# Reading a nanobody interface on the caspase-9 CARD

The target was the caspase recruitment domain (CARD) of mouse caspase-9, a protease that initiates apoptosis.

Target sequence: MDEADRQLLRRCRVRLVSELQVAELWDALLSRELFTRDMIEDIQQAGSGSRRDQARQLVTDLETRGRQALPLFISCLEDTGQGTLASLLQSG

Starting nanobody: QVQLVESGGGLVQAGGSLRLSCAASGFTDEIYELAWYRQAPGKEREWVAAIFLGYGSTKYADSVKGRFTISRDNAKNTVYLQMNSLKPEDTAVYYCYVTSRRSYWGQGTQVTVSA

The two are predicted to dock like this:
Amino acid sequence: MDEADRQLLRRCRVRLVSELQVAELWDALLSRELFTRDMIEDIQQAGSGSRRDQARQLVTDLETRGRQALPLFISCLEDTGQGTLASLLQSG
Amino acid sequence: QVQLVESGGGLVQAGGSLRLSCAASGFTDEIYELAWYRQAPGKEREWVAAIFLGYGSTKYADSVKGRFTISRDNAKNTVYLQMNSLKPEDTAVYYCYVTSRRSYWGQGTQVTVSA
């Protein structure tokens, strides 16, 4: 992930952790090869396994997924009806 | 700058076919995904089909599997949606969606399927 995208993601972290509907994302993330199946399982088991812990881990791990990571994540948000969060990440 | 121009929409009877096109131009960054979405009146916009340019895989919504085919012209940044065996439920505005450095939406093209 390039530095501009990393900074944008970090600025939005609190709202993403608060609002992200992670349960809707797994198939979209796999379809775009943004994460492997093993990585998704690790995210799902993060911390207590709560939505908030999973969201926190997902946003952290997303920073490791190459320069296409943020654009493809935004696409996952559009695919899963989370367009408000997608717009947040594009308006920066 | 970046432009997405859809075409090929129209009125067709149930059981008929249409081919949608989306001409993508002005991209200076790598394209990661080419997709079609649709929105019927009074409904939320829904994903229809996509090409993911990493491994070249394609995916379809269950409601269109076996009837719709997404493709691209490798010499041009043009994505197509071949729609066969059309049903009244397919009536919607169809949007081209491209994922690059940013996300881009076309203006949409109307598809109307009459009984």
């Amino acid at each position: 992930m390039d530095e501009a995208d990393r900074q944008l993601l970090r600025r939005c972290r609190v709202r993403l952790v608060s609002e992200l509907q992670v349960a809707e994302l797994w198939d979209a993330l796999l379809s775009r090869e943004l994460f492997t199946r093993d990585m998704i399982e690790d995210i799902q088991q993060a911390g207590s396994g709560s939505r908030r812990d999973q969201a926190r881990q997902l946003v952290t791990d997303l920073e490791t997924r190459g320069r296409q990571a943020l654009p493809l994540f935004i696409s996952c948000l559009e695919d899963t009806g989370q367009g408000t969060l997608a717009s947040l990440l594009q308006s920066g | 700058q970046v432009q997405l121009v859809e075409s090929g929409g129209g009125l067709v009877q149930a059981g008929g076919s249409l081919r949608l096109s989306c001409a993508a131009s002005g991209f200076t960054d790598e394209i990661y995904e080419l997709a079609w979405y649709r929105q019927a009146p009074g409904k939320e916009r829904e994903w229809v089909a996509a090409i993911f340019l990493g491994y070249g895989s394609t995916k379809y919504a269950d409601s269109v599997k076996g009837r719709f085919t997404i493709s691209r012209d490798n010499a041009k940044n043009t994505v197509y949606l071949q729609m066969n065996s059309l049903k009244p439920e397919d009536t919607a505005v169809y949007y081209c969606y491209v994922t690059s450095r940013r996300s881009y939406w076309g203006q949409g093209t109307q598809v109307t399927v009459s009984a």

The site was mostly helical. On the target, a nonpolar patch of Pro71, Leu72 and Ile74 lay near Ser75, with polar and charged groups around it, including Ser31, Arg32, Glu78 and Asp79. The nanobody met this surface with its three CDR loops and part of its framework. Its residues are numbered sequentially, not by an antibody scheme.

All structures here were modeled, and all binding outcomes were predicted from them rather than measured. Mutations were made only in the binder, each time on the best design so far, called the working design.

## 1. T99R and S103Y

Computationally, the binder carrying T99R and S103Y bound far less well than the starting design, and both mutations were dropped. In CDR3, Thr99 had rested on the target's Pro71 and Leu72, and the backbone of Ser103 had hydrogen-bonded to target Gln90. The variant had no reliable placement. Crowding by either larger side chain was plausible, as was a cost for putting charge on a nonpolar patch.

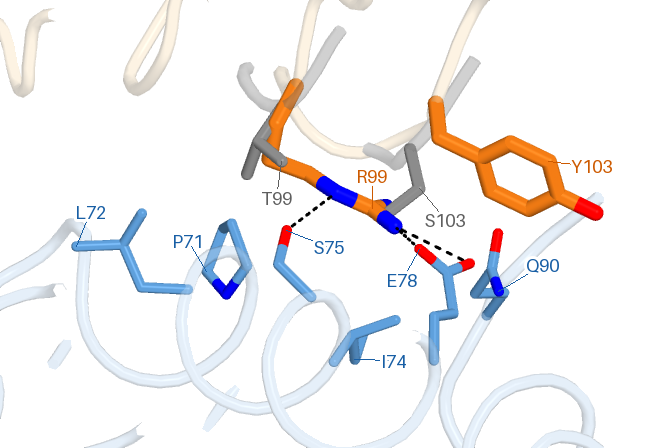
T99R and S103Y near target Pro71, Leu72 and Gln90, with old side chains gray, new ones orange and target residues blue. Here and below, any dashes link polar atoms that lie close in one sampled model; the text goes by what most predictions agree on, which may be fewer bonds.

## 2. F52N and T99V

The predicted effect of F52N with T99V was unfavorable, so the starting design stayed. In CDR2, Phe52 had lain against the target's Ser31 and Arg32; Asn52 instead hydrogen-bonded to the target's Glu33 and Arg32 backbone. The binder's Val99 kept threonine's contacts. Elsewhere, some contacts formed and others broke, including the hydrogen bond from binder Glu33 to target Ser75. New polar bonds may have been poor compensation for an aromatic face, but the pair could not establish that.

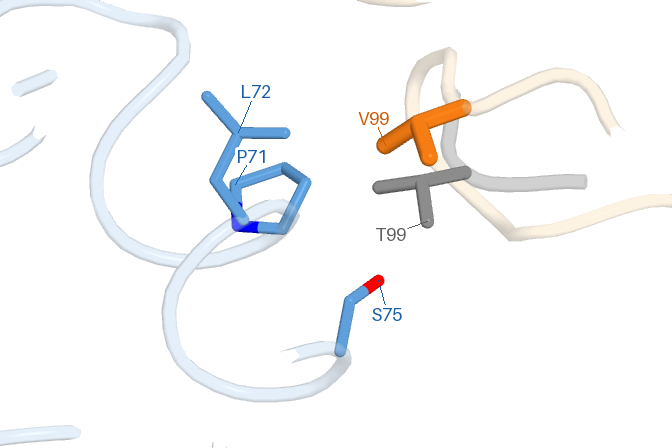
T99V beside target Pro71, Leu72 and Ser75.

## 3. S57N

The modeled complex suggested that S57N left binding about unchanged, and it was not kept. Ser57 in CDR2 had only grazed target Ser31, and Asn57 only grazed target Glu33. Exchanging small polar residues at the rim probably offered little to gain or lose.

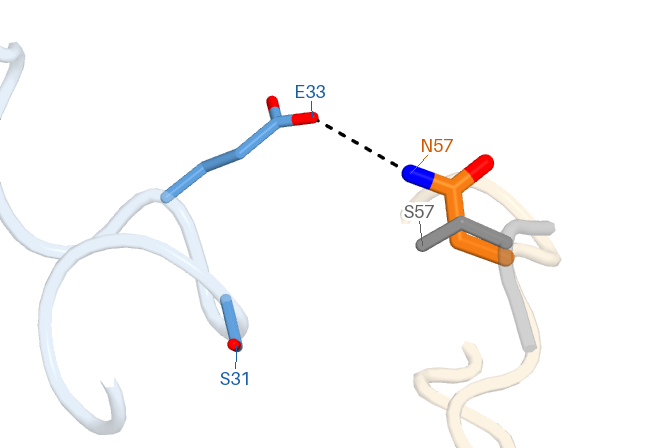
S57N with target Ser31 and Glu33.

## 4. Y55G and K59R

With Y55G and K59R, the binder was predicted to bind more strongly, and this became the working design. In CDR2, Gly55 gave up most of tyrosine's contact with target Glu33. Lys59 had scarcely reached target Ser31, whereas Arg59 lay against it, hydrogen-bonded to it and formed a salt bridge with target Asp79, although it also approached the positive target Arg32. Arginine's broad guanidinium group can engage several partners, a plausible source of the gain, but neither mutation was tested alone.

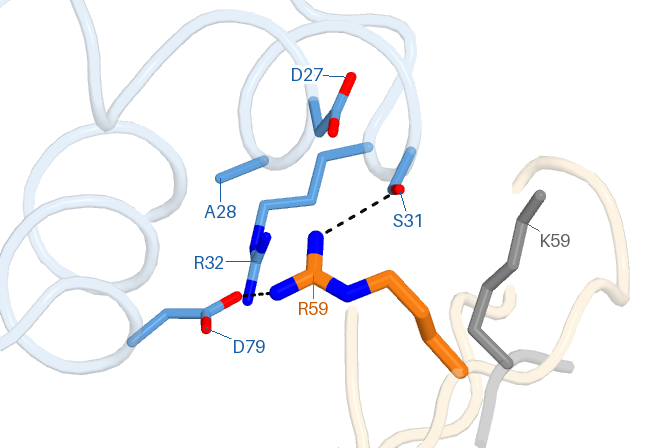
K59R among target Ser31, Arg32 and Asp79.

## 5. S100Y and R101F

The S100Y and R101F variant was dropped, with weaker predicted binding. In CDR3, Arg101 had formed salt bridges with the target's Asp2 and Asp5; Phe101 leaned on target Arg67 instead. Position 100 remained marginal, brushing target Gln68 in place of Pro71. Binder Arg59 gained packing but lost its hydrogen bond to target Ser31, and the framework lost polar bonds to the target's Glu78 and Asp79. Removing a charge that complemented an acidic corner probably contributed.

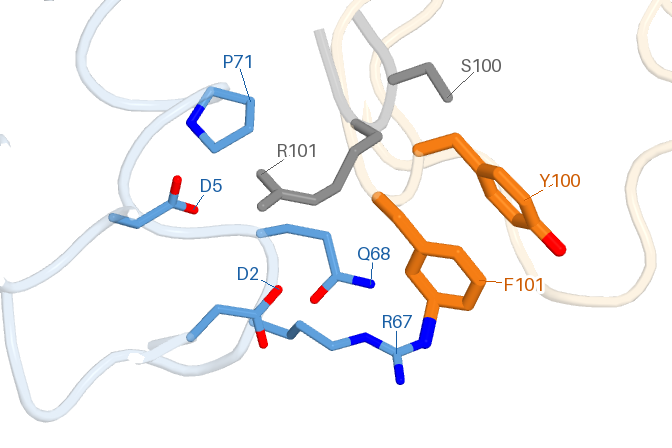
S100Y and R101F near target Asp2, Asp5, Arg67 and Gln68.

## 6. E33G and F52S

Computationally, the binder carrying E33G and F52S bound far worse than the working design and was discarded. The binder's Glu33, in CDR1, had made a salt bridge with target Arg32 and a hydrogen bond to target Ser75, while its Phe52 covered the target's Ser31 and Arg32. No dependable complex emerged. Both mutations removed a partner of that arginine, so either could have been responsible.

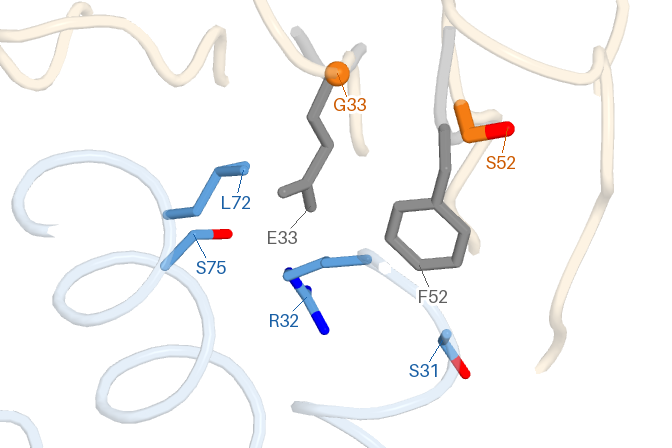
E33G and F52S, laid onto the earlier design's pose, with target Ser31, Arg32 and Ser75.

## 7. E33L and S100R

The predicted effect of E33L with S100R was strongly unfavorable, and neither was kept. The variant could not be positioned with confidence. Leucine offered bulk at binder position 33 but could form neither the salt bridge nor the hydrogen bond. Since Ser100 had only skimmed target Pro71, the lost carboxylate was the likelier cause, though the added arginine could not be excluded.

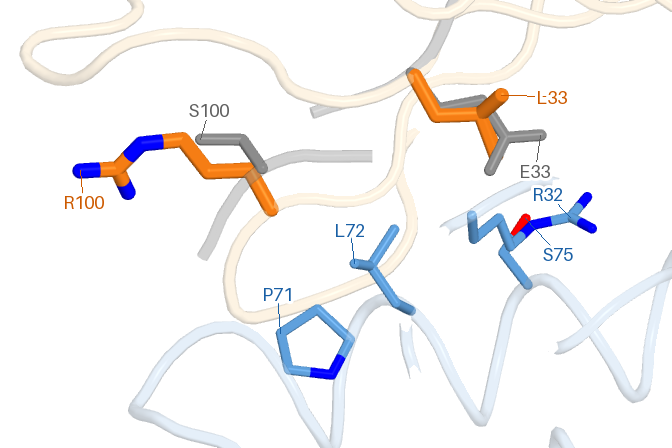
E33L and S100R, laid onto the earlier design's pose, with target Arg32, Pro71 and Ser75.

## 8. E33H

Modeling suggested that E33H alone greatly loosened binding, so the glutamate stayed. Again there was no trustworthy pose. Histidine can form hydrogen bonds, but it has a different shape and no negative charge to offer target Arg32. This single mutation implied that polarity was not enough at binder position 33.

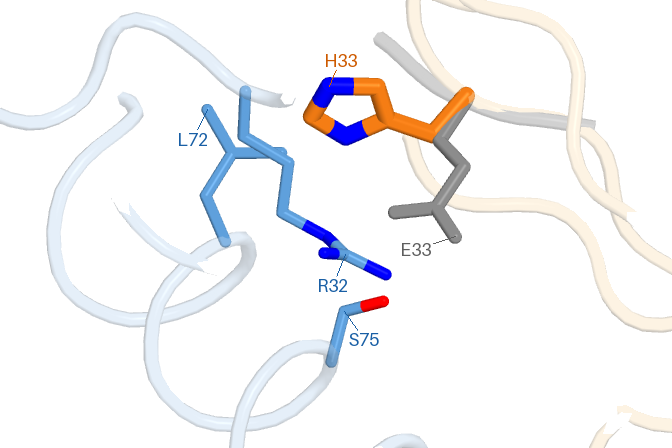
E33H, laid onto the earlier design's pose, with target Arg32, Leu72 and Ser75.

## 9. T99V

With T99V alone, the binder was predicted to bind more strongly, and this became the working design. Thr99 had contacted the target's Pro71 and Leu72, while Val99 packed only against Pro71 in this model, so added contacts did not explain the gain. Valine resembles threonine in shape, with a methyl replacing the hydroxyl, and probably cost less to bury against a nonpolar patch. In hindsight, this pointed to F52N as the liability in design 2.

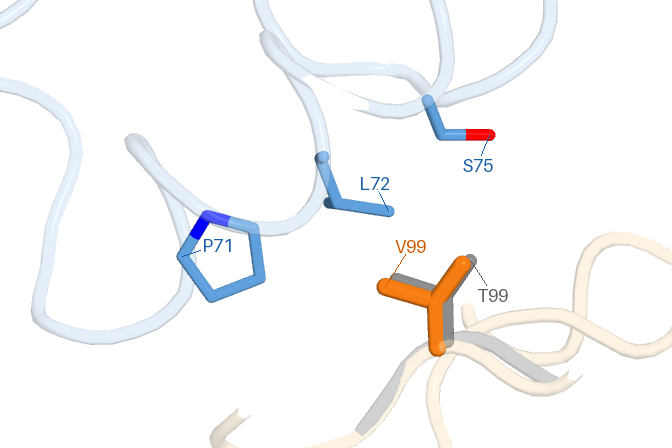
T99V with target Pro71, Leu72 and Ser75.

## 10. G54A and S103T

The G54A and S103T variant was kept as the new working design, with better predicted binding. In CDR2, Ala54 barely reached target Glu33, like the glycine before it. Ser103 by then only brushed the target's Pro71, Ile74 and Gln90; Thr103 packed against the first two and hydrogen-bonded to the third. Its methyl and hydroxyl seemed suited to this border between nonpolar and polar surface, although alanine's share was unknown. Binder Arg59 lost both its salt bridge to target Asp79 and its close approach to target Arg32.

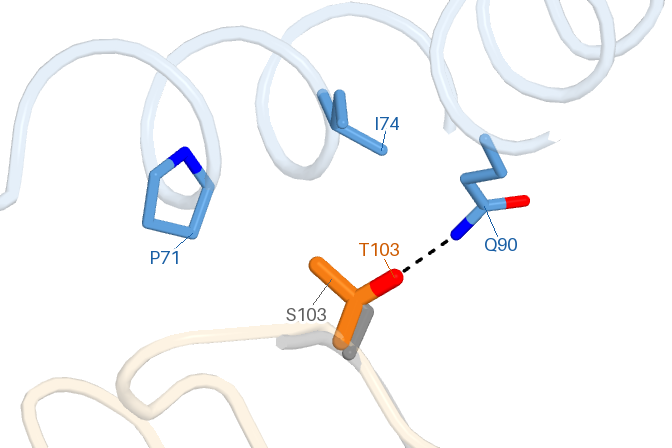
S103T with target Pro71, Ile74 and Gln90.

## 11. E33A

Computationally, the binder carrying E33A bound far worse than the working design and was set aside. No credible pose remained once the carboxylate serving the target's Arg32 and Ser75 was removed. Alanine is too small to cause crowding, so the missing interactions were the likely explanation, consistent with the glycine, leucine and histidine variants.

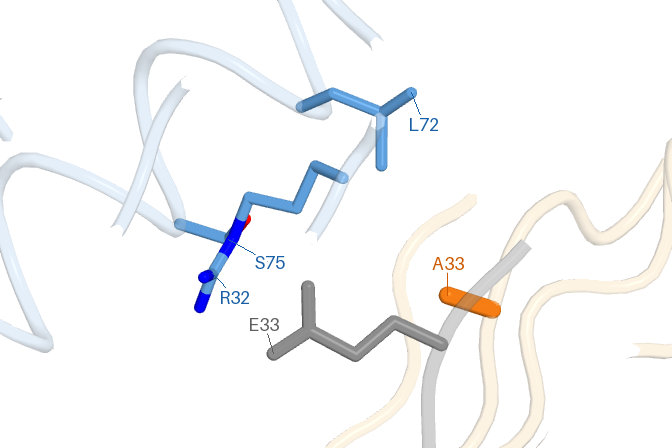
E33A with target Arg32, Leu72 and Ser75.

## 12. Y97K

The predicted effect of Y97K was strongly unfavorable, and it was dropped. Tyr97, at the base of CDR3, had lain against target Ser75. Lys97 hydrogen-bonded to that serine and formed a salt bridge with target Glu78. However, the binder's Val99 and Thr103 lost packing on the target's Leu72 and Pro71 respectively, and binder Glu33 came near the like-charged target Asp79. The ring may have supported the surrounding fit in a way a flexible, charged chain could not.

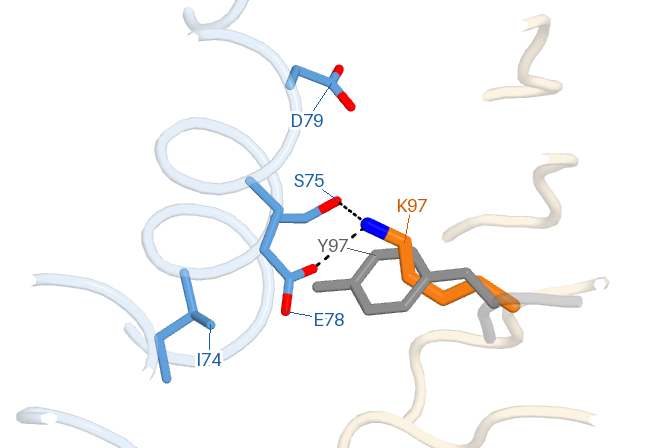
Y97K with target Ser75, Glu78 and Asp79.

## 13. R101K and T103F

Modeling suggested that R101K with T103F greatly loosened binding, and both were rejected. Arg101 had paired with target Asp2 while sitting near target Arg67, and Thr103 had fitted among the target's Pro71, Ile74 and Gln90. The variant's placement was uncertain. Lysine preserved the charge, whereas phenylalanine added bulk and removed a hydroxyl. As with tyrosine in design 1, a ring at position 103 was suspect but not tested alone.

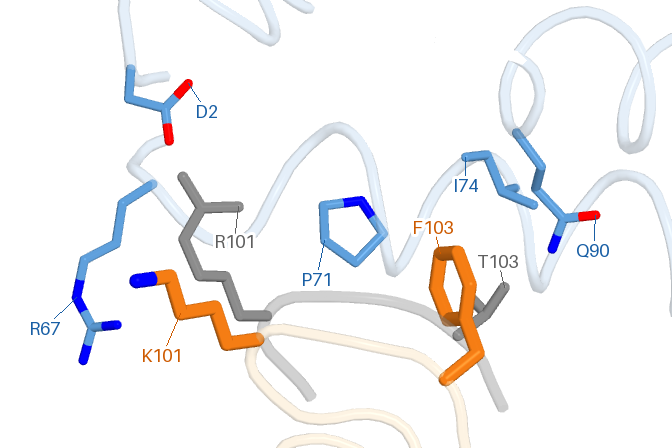
R101K and T103F near target Asp2, Pro71, Ile74 and Gln90.

## 14. R102L

With R102L, the binder was predicted to bind about as strongly as the working design, which was retained. Arg102 in CDR3 had made only glancing contact with the target's Asp5 and Pro71, and Leu102 just brushed Pro71. Unlike its neighbor at position 101, this arginine had formed no salt bridge, which may explain why its charge was dispensable.

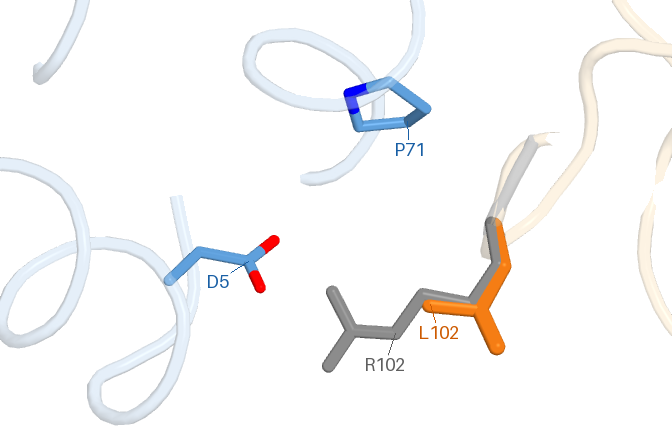
R102L with target Asp5 and Pro71.

## 15. D29E and Y97A

The D29E and Y97A variant was dropped, with far weaker predicted binding. Position 29 in CDR1 had no lasting target contact before or after. Ala97 lost tyrosine's packing on target Ser75, and framework Tyr37 lost its hold on target Asp79. Binder Arg59 traded its hydrogen bond to target Ser31 for a salt bridge with target Asp79. Together with design 12, this suggested that the Tyr97 ring helped seat its neighbors, though D29E could have contributed.

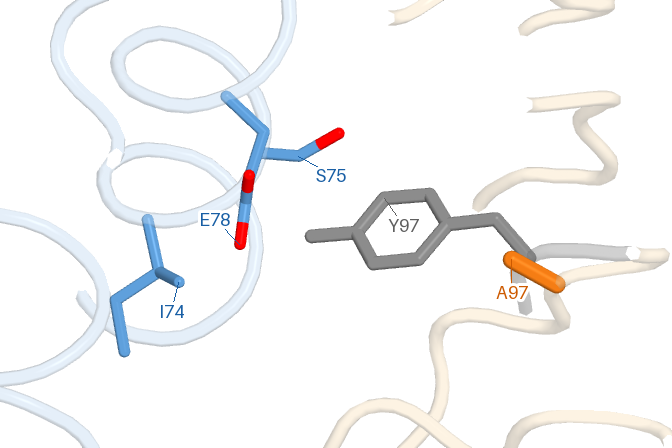
Y97A with target Ile74, Ser75 and Glu78.

## 16. Y32G and V99L

Computationally, the binder carrying Y32G and V99L bound far worse than the working design and was not kept. Tyr32 in CDR1 had covered the target's Gln68 and Leu72, with binder Val99 resting on the target's Pro71 and Leu72. No convincing complex was found. Losing the ring could have uncovered this patch, or the longer leucine could have crowded it.

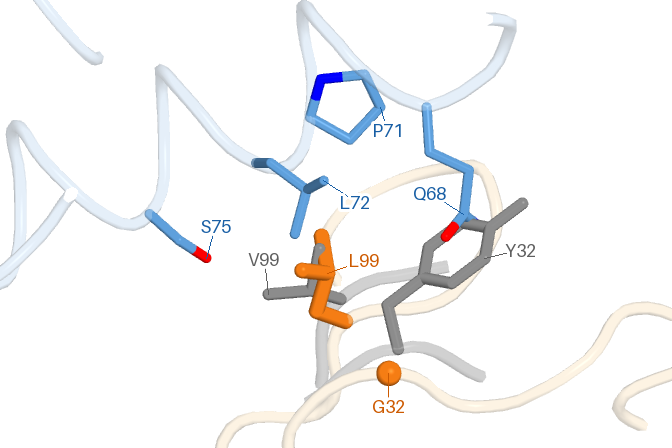
Y32G and V99L with target Gln68, Pro71 and Leu72.

## 17. G55Y and V99F

The predicted effect of G55Y with V99F was strongly unfavorable, leaving the working design in place. The variant had no well-defined pose. Gly55 had hardly touched target Glu33, and tyrosine had been accommodated at this binder position in the starting design. Suspicion therefore fell on Phe99, probably too large for valine's place against the target's Pro71 and Leu72, though the mutations were not separated.

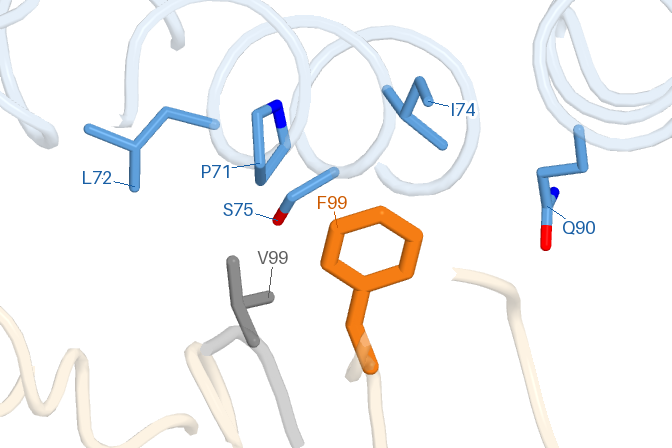
V99F with target Pro71, Leu72 and Ile74.

## What this target wants from a binder

The best design overall was design 10, carrying G54A, Y55G, K59R, T99V and S103T. It had a confidently modeled interface and was predicted to bind far better than the start.

Final nanobody: QVQLVESGGGLVQAGGSLRLSCAASGFTDEIYELAWYRQAPGKEREWVAAIFLAGGSTRYADSVKGRFTISRDNAKNTVYLQMNSLKPEDTAVYYCYVVSRRTYWGQGTQVTVSA

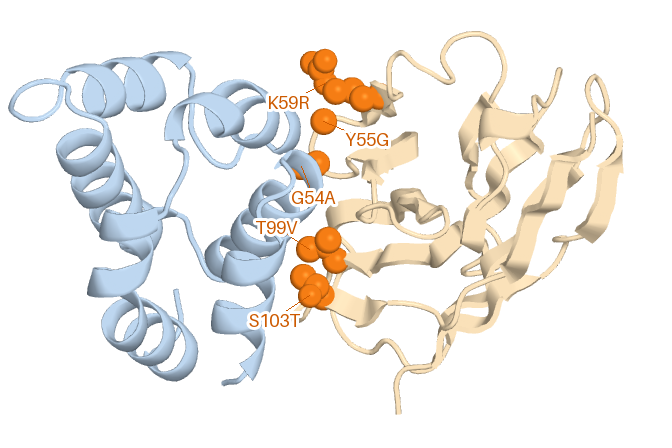
The whole final complex, with the target pale blue, the binder pale orange and side chains that differ from the start as orange spheres.

The predictions most clearly favored glutamate at binder position 33, facing the target's Arg32 and Ser75, and tyrosine at 97, against that same serine. On the nonpolar patch they favored compact side chains: valine at binder position 99 and, less certainly, threonine at 103, which also reached target Gln90.

Paired mutations supported keeping the binder's Tyr32 over target Gln68 and Leu72, Phe52 over target Ser31 and Arg32, Arg59 beside target Ser31, and Arg101 beside target Asp2. Framework Tyr37, Trp47 and Trp105 covered the target's Glu78 and Asp79 but were never varied. Binder positions 57 and 102 each tolerated the one substitution tried.

The predictions argued against removing the carboxylate at binder position 33 or the ring at 97, and against large side chains at 99 or 103, although those always came with another mutation. They favored preserving the overall fit over adding a salt bridge or hydrogen bond at its expense.